Minibinder designs against a bacterial GDP-mannose pyrophosphatase

Target sequence: MKKWEIRNKKILKNLKIFNLFEYEMQSPYQDSQKKKYYFYVLDSSDWINIFPLTDDNKVVFVEQYRPGTDSITLELPGGMVNANERPLKSAQRELLEETGFVSEEWSKLGIVDPNPAILNNKCHTFLANNVEKISEPDNFGSEHTKVKLVDLSDLEDFINGGIITHSLVINAIYWYKMKEKKF

Starting binder sequence: SREEEFDKIQEKAKELLQEWLKNRRATKEEIKEKAEELAKELLEELGDGEPYEVDVYVRIRPNGIVLVYIMIYVKKKLLAVMAMRLQQAEQ

A model of the two together, with the target as the first chain:
């Protein structure tokens, strides 16, 4: 398997939350030597994803509307990494803003490519252990979230039952289960 | 950078709070007030003229463990959450 060569990157649109690029590509396998290929990439900041666990084994979820699927989804709290902010610092801030919870005990669960076919970013997944609620969520602007506590033991049933359908949420649950085995 | 300054403030506040708690059994309210005082003083020492606002939440756990959360705002916008685990004299 050979990597394609990027010959040119052209911004087509700045859409605030990402830039739409057109990449002119050279195939390493091209039968016709002069064929040009064009691929489209969304240039986004990195994302964070938070698995917030209470000391009585409940996981802090949020419900929110997602225009991409035109649906209300049950998700883990998360957001974009701010410019000049380390992913962990963004995670700490986003957890408080979206849910009203805090933690003094954070660890990495993993990093994934959200969609390497079209996105150039990473999603940084953290465990926030022993979370405590200290305020109400900040529902400022277009962000309206409803906090839901889900028993850790119910997560598999929520996935199997189609209640949890977000790929990054399922990924975070997988990372957590791997860490839980404590090898 | 401001993130680096906040890291230094968090580390310094933790040191000062831990020293203040040495051989002491403070109430939640006393710890909250002390943490607010220290955070405001350290933020003022930055000298950047920003109108920082501070809010503090304290939880005392068994075995003298004290959790302190310092939230830093400018114009109602949350900039940082500084989480600290401290130890005071056991009950």
């Amino acid at each position: 398997m050979k990597k394609w060569e990027i010959r040119n990157k052209k911004i087509l649109k700045n859409l605030k939350i990402f830039n739409l690029f057109e990449y002119e590509m050279q195939s390493p396998y091209q039968d016709s030597q002069k064929k040009k290929y064009y691929f489209y990439v969304l240039d986004s900041s990195d994302w964070i994803n938070i698995f917030p666990l209470t000391d009585d084994n409940k996981v802090v979820f949020v419900e929110q509307y997602r225009p991409g699927t035109d649906s209300i989804t049950l998700e883990l709290p998360g957001g974009m990494v701010n410019a000049n902010e380390r992913p962990l610092k963004s995670a700490q801030r986003e957890l408080l803003e979206e849910t009203g919870f805090v933690s003094e005990e954070w660890s990495k669960l993993g990093i994934v490519d959200p969609n390497p076919a079209i996105l150039n970013n990473k999603c940084h997944t953290f465990l926030a252990n022993n979370v405590e609620k200290i305020s109400e969520p900040d529902n400022f602007g277009s962000e309206h979230t409803k906090v839901k506590l889900v028993d850790l033991s119910d997560l598999e049933d929520f996935i199997n039952g189609g209640i949890i359908t977000h790929s990054l949420v399922i990924n975070a649950i997988y990372w957590y289960k791997m860490k839980e085995k404590k090898f | 950078s401001r993130e680096e300054e906040f890291d230094k403030i968090q580390e310094k506040a933790k040191e000062l709070l831990q020293e203040w708690l040495k051989n002491r059994r403070a109430t939640k309210e006393e710890i909250k007030e002390k943490a607010e005082e220290l955070a405001k003083e350290l933020l003022e020492e930055l000298g950047d003229g920003e109108p920082y606002e501070v809010d503090v939440y304290v939880r005392i756990r068994p075995n003298g463990i004290v959790l302190v959360y310092i939230m830093i705002y400018v114009k109602k916008k949350l900039l940082a959450v500084m989480a600290m685990r401290l130890q005071q004299a056991e009950q």

Every structure and effect described here was computed, and none was measured.

Design 1. Introducing p.Glu4Asp, p.Tyr57His and p.Arg61Lys was predicted to raise binding over the starting binder. In the binder's first helix, Glu4 had made no steady contact, whereas Asp4 formed a salt bridge with target Arg86. On the first strand, His57 kept the tyrosine's contact with target Ile134 and added a hydrogen bond to target Glu132. Neither arginine nor lysine at position 61 engaged the target steadily. Both new polar contacts were plausible sources of the gain, though the swaps came together and none could be credited alone. All three were carried forward, and this design became the current lead.

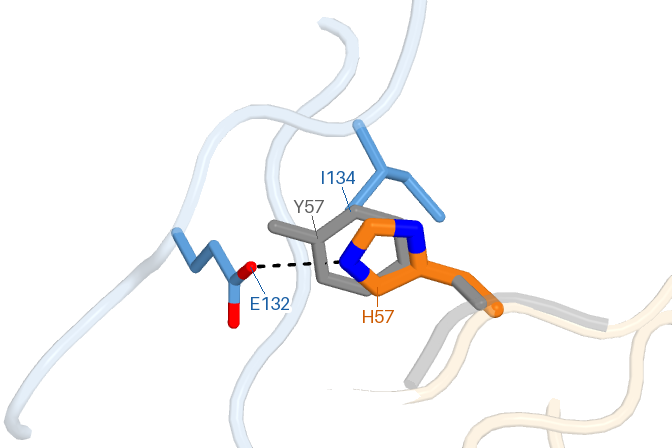
The p.Tyr57His swap beside target Glu132 and Ile134, with the old side chain in gray, the new one in orange and target residues in blue. Throughout, dashed lines are the polar contacts of just the one model drawn; the text goes by what most predictions agree on, which may be fewer bonds.

Design 2. In the p.Leu78Phe variant, predicted recognition of the target was far poorer than in the current lead. Leu78, on the binder's third strand, had nestled against Arg93, Leu96 and Glu97 of a target helix. With phenylalanine, the complex could not be modelled reliably. Since both residues are hydrophobic, the likely problem was shape, with a broad, rigid ring fitting badly where a branched chain had sat. Leu78 stayed.

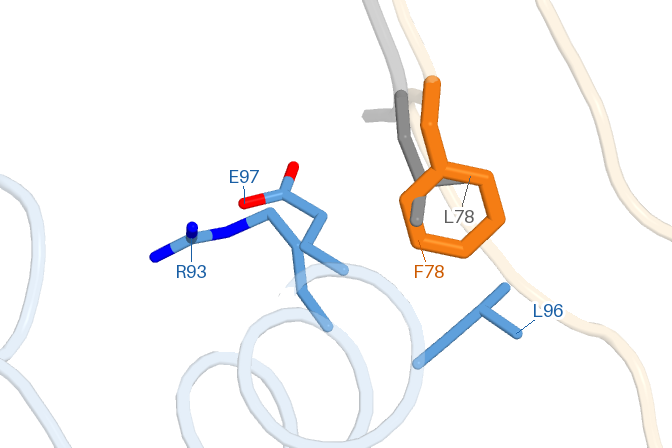
The p.Leu78Phe swap with target Arg93, Leu96 and Glu97.

Design 3. The p.Glu3Asp swap probably improved binding, according to the prediction. Glu3, in the first helix, had touched target Glu85, Arg86 and Lys89, with both a hydrogen bond to the backbone of Arg86 and a salt bridge to its side chain. Asp3 kept everything except the salt bridge, so the contacts did not explain the gain. Perhaps the shorter side chain held the backbone hydrogen bond with less loss of flexibility. Asp3 joined the current lead.

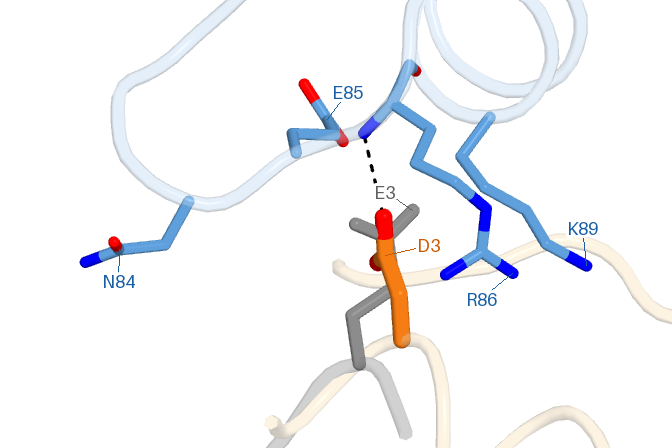
The p.Glu3Asp swap with target Asn84, Glu85, Arg86 and Lys89.

Design 4. Relative to the current lead, p.Ala83Arg seemed to strongly disfavor formation of the modelled complex. Ala83, on the third strand, had rested against target Glu104, so a positive charge might have looked attractive. Arg83 touched that glutamate but formed no salt bridge, and binder Arg85 lost its close packing against it. The long side chain probably crowded a spot that its neighbor already served. The swap was dropped.

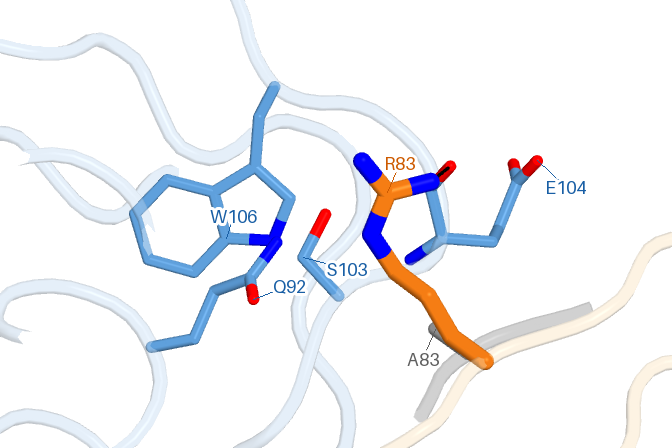
The p.Ala83Arg swap with target Gln92, Ser103, Glu104 and Trp106.

Design 5. Introducing p.His57Trp was expected to lower binding. Tryptophan lay against target Glu132 and Ile134 but lacked the histidine's hydrogen bond to Glu132. The original tyrosine had lacked it too, which suggested that a small ring with a well-placed polar nitrogen suited this target loop better than a larger aromatic surface. His57 was kept.

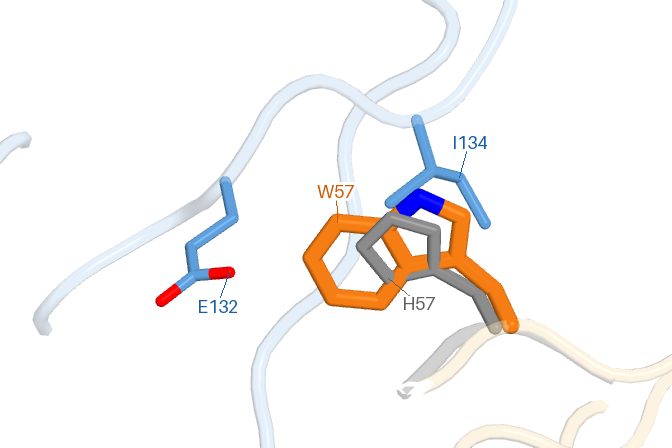
The p.His57Trp swap with target Glu132 and Ile134.

Design 6. In the p.Met71Asn variant, computed recognition of the target was poorer than in the current lead. Met71, on the second strand, had spanned target Leu96 and Ile134, while the shorter asparagine reached only Leu96. Elsewhere, binder Arg59 gained a hydrogen bond to the backbone of target Lys133, Lys61 a salt bridge with target Glu132, and Val81 a contact with target Gln92. These apparently could not make up for placing a polar amide in a hydrophobic patch, and Met71 remained.

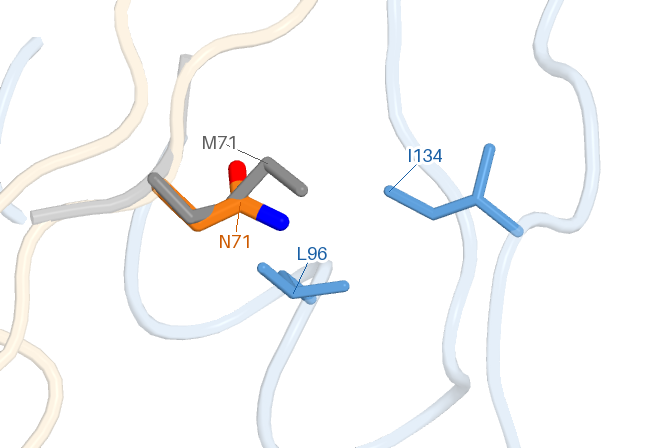
The p.Met71Asn swap with target Leu96 and Ile134.

Design 7. Together, p.Glu15Ala, p.Arg59Phe and p.Ala83Pro probably impaired binding, as modelled. Helix position 15 had no steady target contact before or after. On the first strand, Phe59 touched target Glu132 and Ile134 but gave up the arginine's salt bridge with Glu132, while Pro83 touched target Glu104 as alanine had. Binder Lys61 now paired with Glu132, Val81 reached target Gln92, and Asp3 traded its contact with target Glu85 for a salt bridge with Arg86. Losing the charge at position 59 was a plausible cause, but it was not tested alone. The set was discarded.

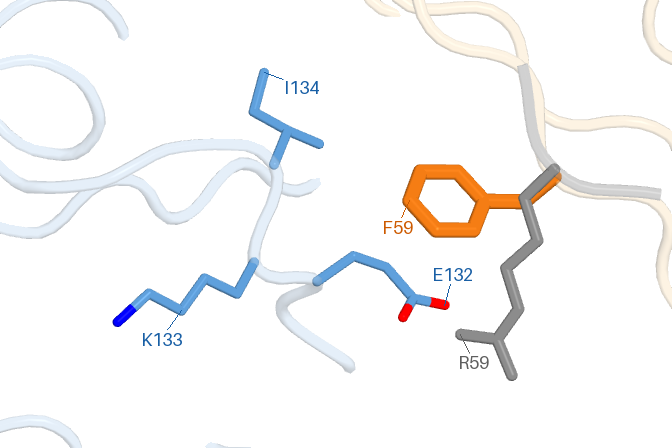
The p.Arg59Phe swap with target Glu132, Lys133 and Ile134.

Design 8. Compared with the current lead, p.Asp4Ser seemed in the prediction to disfavor complex formation. The neutral serine lost the salt bridge with target Arg86 and made no steady contact of its own. Binder Asp3 paired with Arg86 instead, but that did not rescue the design. This single swap supported the idea that an aspartate at position 4 was useful in its own right, and Asp4 stayed.

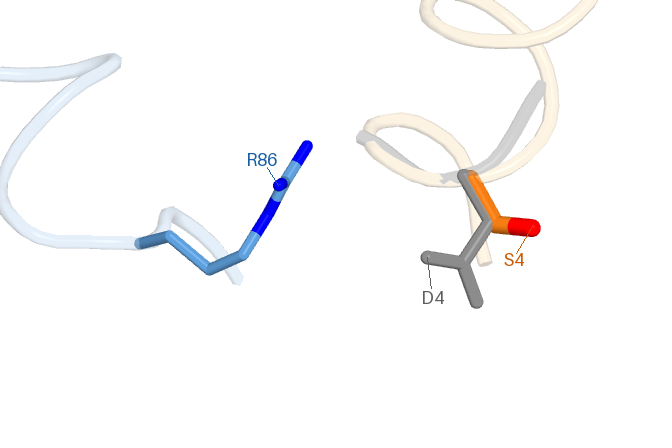
The p.Asp4Ser swap with target Arg86.

Design 9. Introducing p.Asp4Gly was predicted to lower binding sharply. Again position 4 lost its salt bridge with target Arg86, and Asp3 took up the pairing, this time losing touch with target Glu85. Binder Gln10 gained a hydrogen bond to target Lys89. Glycine may have cost more than serine because, besides removing the charge, it tends to loosen a helix. The current lead was unchanged.

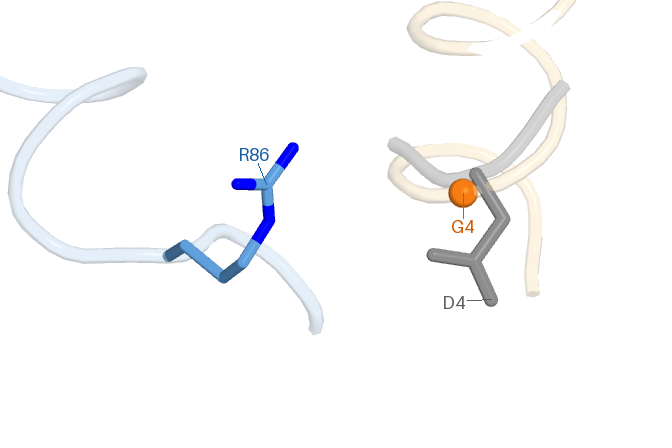
The p.Asp4Gly swap with target Arg86.

Design 10. In the variant carrying p.Ala83Pro alone, predicted recognition of the target was improved over the current lead. Proline kept the alanine's contact with target Glu104 and also reached Gln92, as did binder Val81. Proline often disrupts strands, but here its compact ring seemed to fill a little extra space without the crowding suspected for arginine. The result also suggested that the loss in design 7 came from the accompanying swaps or from the combination. Pro83 was carried forward.

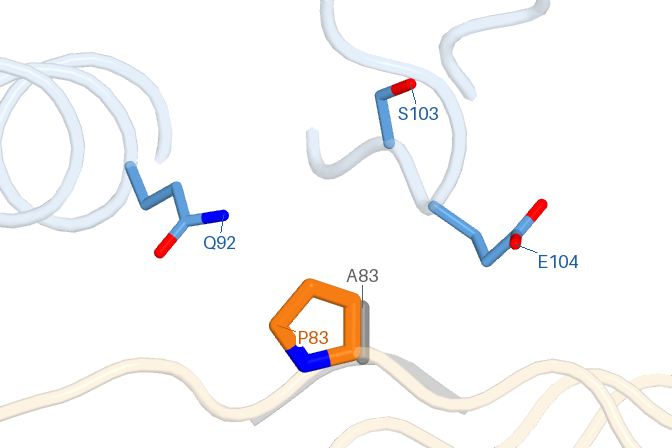
The p.Ala83Pro swap with target Gln92, Ser103 and Glu104.

Design 11. The p.Met71Leu swap probably made little or no difference to predicted binding. In the current lead, Met71 now touched only target Ile134, whereas leucine touched both Ile134 and Leu96. Binder Arg59 gained a hydrogen bond to the backbone of target Lys133 and Lys61 a salt bridge with Glu132, but His57 lost its hydrogen bond to Glu132 and Arg59 its packing there. Set beside the asparagine result, this implied that hydrophobic character mattered more at position 71 than exact shape. Met71 was retained.

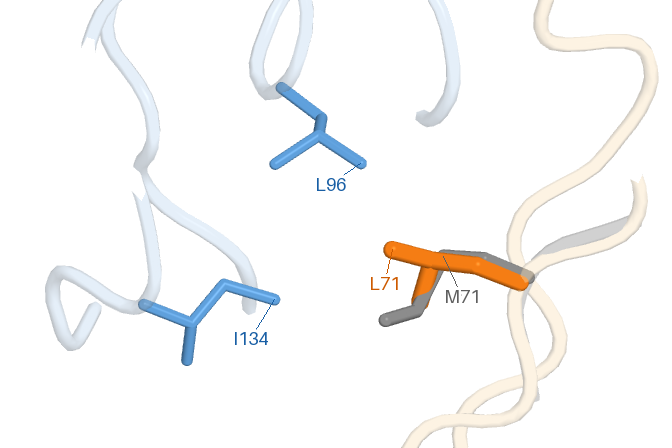
The p.Met71Leu swap with target Leu96 and Ile134.

Design 12. Relative to the current lead, p.Asp3Ile, p.Asp7Glu and p.Leu67Ser seemed to disfavor the computed complex. Ile3 touched only target Asn84 and Glu85, having no polar group to keep the hydrogen bond to the Arg86 backbone. In the same helix, Asp7 had formed salt bridges with both Arg86 and Lys89, but Glu7 paired only with Arg86. On the second strand, Ser67 kept the leucine's contact with target Glu104 and added a hydrogen bond to it. Binder Gln10 also bonded to Lys89, and binder Lys61 and Arg85 gained salt bridges with target Glu104 and Glu105, respectively. The helix's weakened polar network may have outweighed these additions, though no swap was isolated. None was kept.

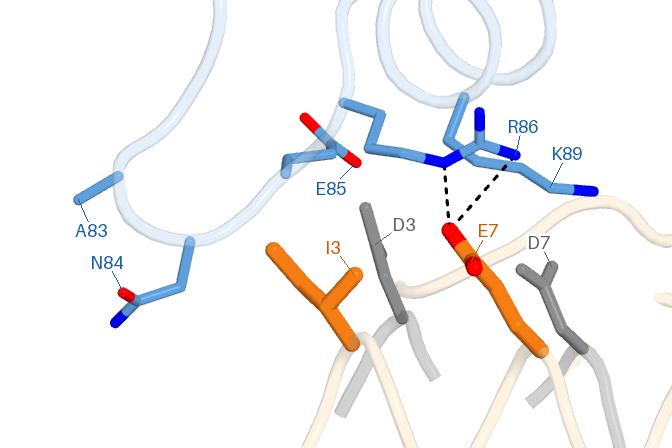
The p.Asp3Ile and p.Asp7Glu swaps with target Asn84, Glu85, Arg86 and Lys89.

Design 13. Introducing p.Leu67Ala, p.Leu78Tyr and p.Leu79Tyr was expected to lower binding greatly. Ala67 only grazed target Glu104, although binder Lys61 gained a salt bridge there. Tyr78 still touched target Leu96 and Glu97 but lost Arg93. Its strand neighbor at position 79 merely brushed target Glu85 and Arg93, as either leucine or tyrosine. The result echoed the trouble with a ring at position 78 in design 2, though the other swaps could have contributed. The set was dropped.

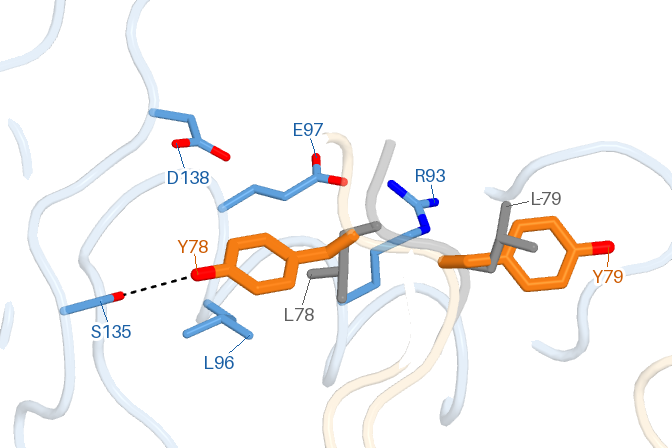
The p.Leu78Tyr and p.Leu79Tyr swaps with target Arg93, Leu96, Glu97, Ser135 and Asp138.

Design 14. In the variant combining p.Asp7Trp, p.Arg59Tyr and p.Leu79Glu, predicted recognition was far poorer than in the current lead. No dependable binding arrangement emerged, so only the old contacts could be read. The swaps removed the charges that had paired Asp7 with target Arg86 and Lys89, and Arg59 with target Glu132. They also put an acid near target Glu85, which Leu79 had brushed. Any of these could have hurt, and none was carried forward.

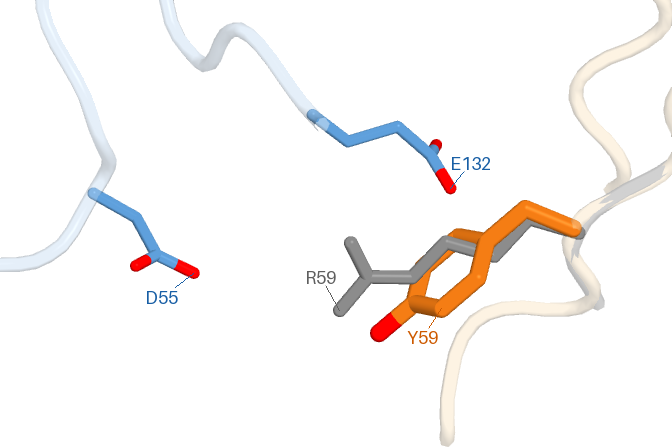
The p.Arg59Tyr swap with target Asp55 and Glu132, shown with the variant laid onto the earlier design's pose.

Design 15. The p.Arg85Met swap probably impaired binding, by the prediction. Binder Arg85, on the third strand, had both lain against target Glu104 and formed a salt bridge with it. Methionine preserved the touch but not the charge pairing, and binder Leu67 lost its contact with Glu104 as well. A long side chain alone appeared insufficient beside this acid, so Arg85 stayed.

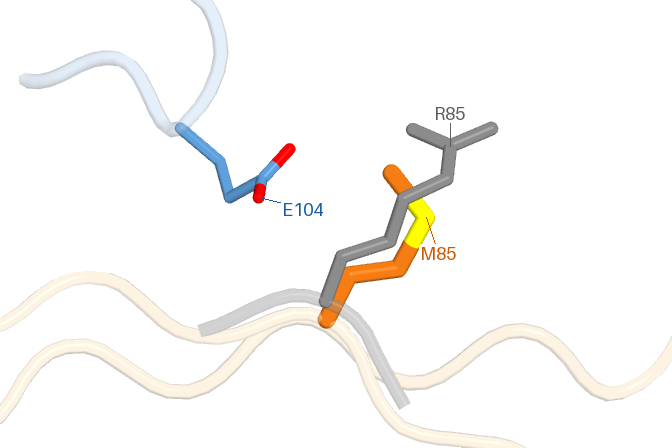
The p.Arg85Met swap with target Glu104.

Design 16. Against the current lead, p.Arg59His, p.Leu78Asp and p.Val81His seemed to strongly disfavor complex formation in the prediction. The binder could not be placed with confidence. Histidine, shorter and mostly neutral, was an unlikely substitute for Arg59 opposite target Glu132. Asp78 put a negative charge where leucine had met target Leu96 and Glu97, and His81 put a polar ring where valine had met target Gln92 and Leu96. Their separate effects were unknown, and all were discarded.

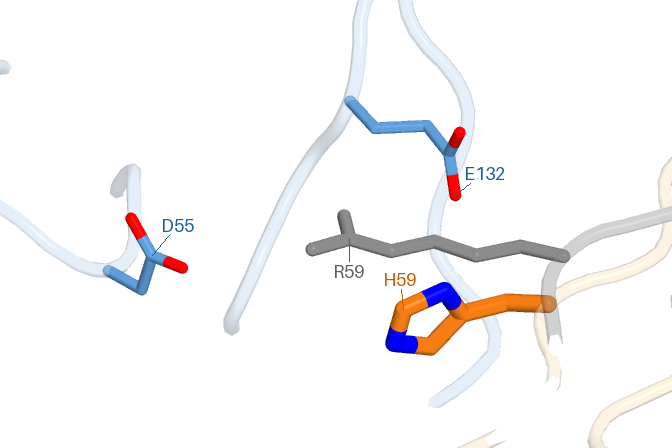
The p.Arg59His swap with target Asp55 and Glu132, shown with the variant laid onto the earlier design's pose.

The best design overall was design 10, carrying p.Glu3Asp, p.Glu4Asp, p.Tyr57His, p.Arg61Lys and p.Ala83Pro. It was predicted to bind far better than the starting binder, with a confidently modelled interface.

Final binder sequence: SRDDEFDKIQEKAKELLQEWLKNRRATKEEIKEKAEELAKELLEELGDGEPYEVDVHVRIKPNGIVLVYIMIYVKKKLLAVMPMRLQQAEQ

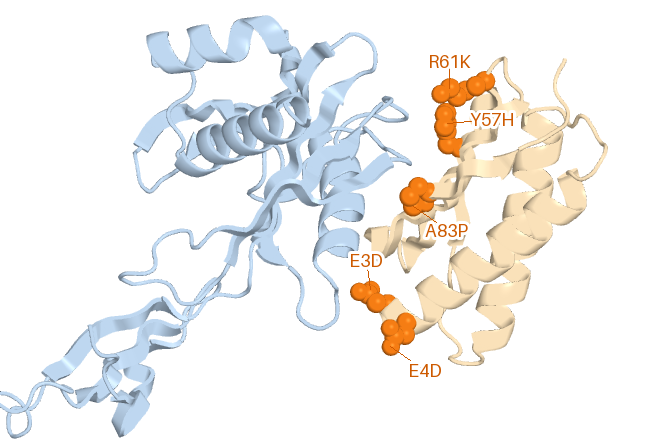
The whole final complex, with the target in pale blue, the binder in pale orange and the side chains that differ from the start as orange spheres.

The predictions favored a binder with a snug hydrophobic patch flanked by matching charges. Facing target Arg86 and Lys89, they favored aspartates at binder positions 3, 4 and 7, with the clearest evidence at 3 and 4. Around target Leu96 and Ile134, they favored nonaromatic hydrophobic side chains: leucine at 78, methionine or leucine at 71, and probably valine at 81. Target Glu132 was best served by His57 and Arg59, although position 59 was never changed alone. Around target Glu104, the favored arrangement was a compact proline at 83 and a positive arginine at 85, supported by Leu67 and by Tyr69, which hydrogen-bonded to the Glu104 backbone and was never varied.

The predictions argued against aromatic rings at binder position 78, tryptophan at 57, a long side chain like arginine at 83, a polar one like asparagine at 71, and removal of the charge at 4 or 85. Extra polar contacts elsewhere did not rescue designs that gave up these features.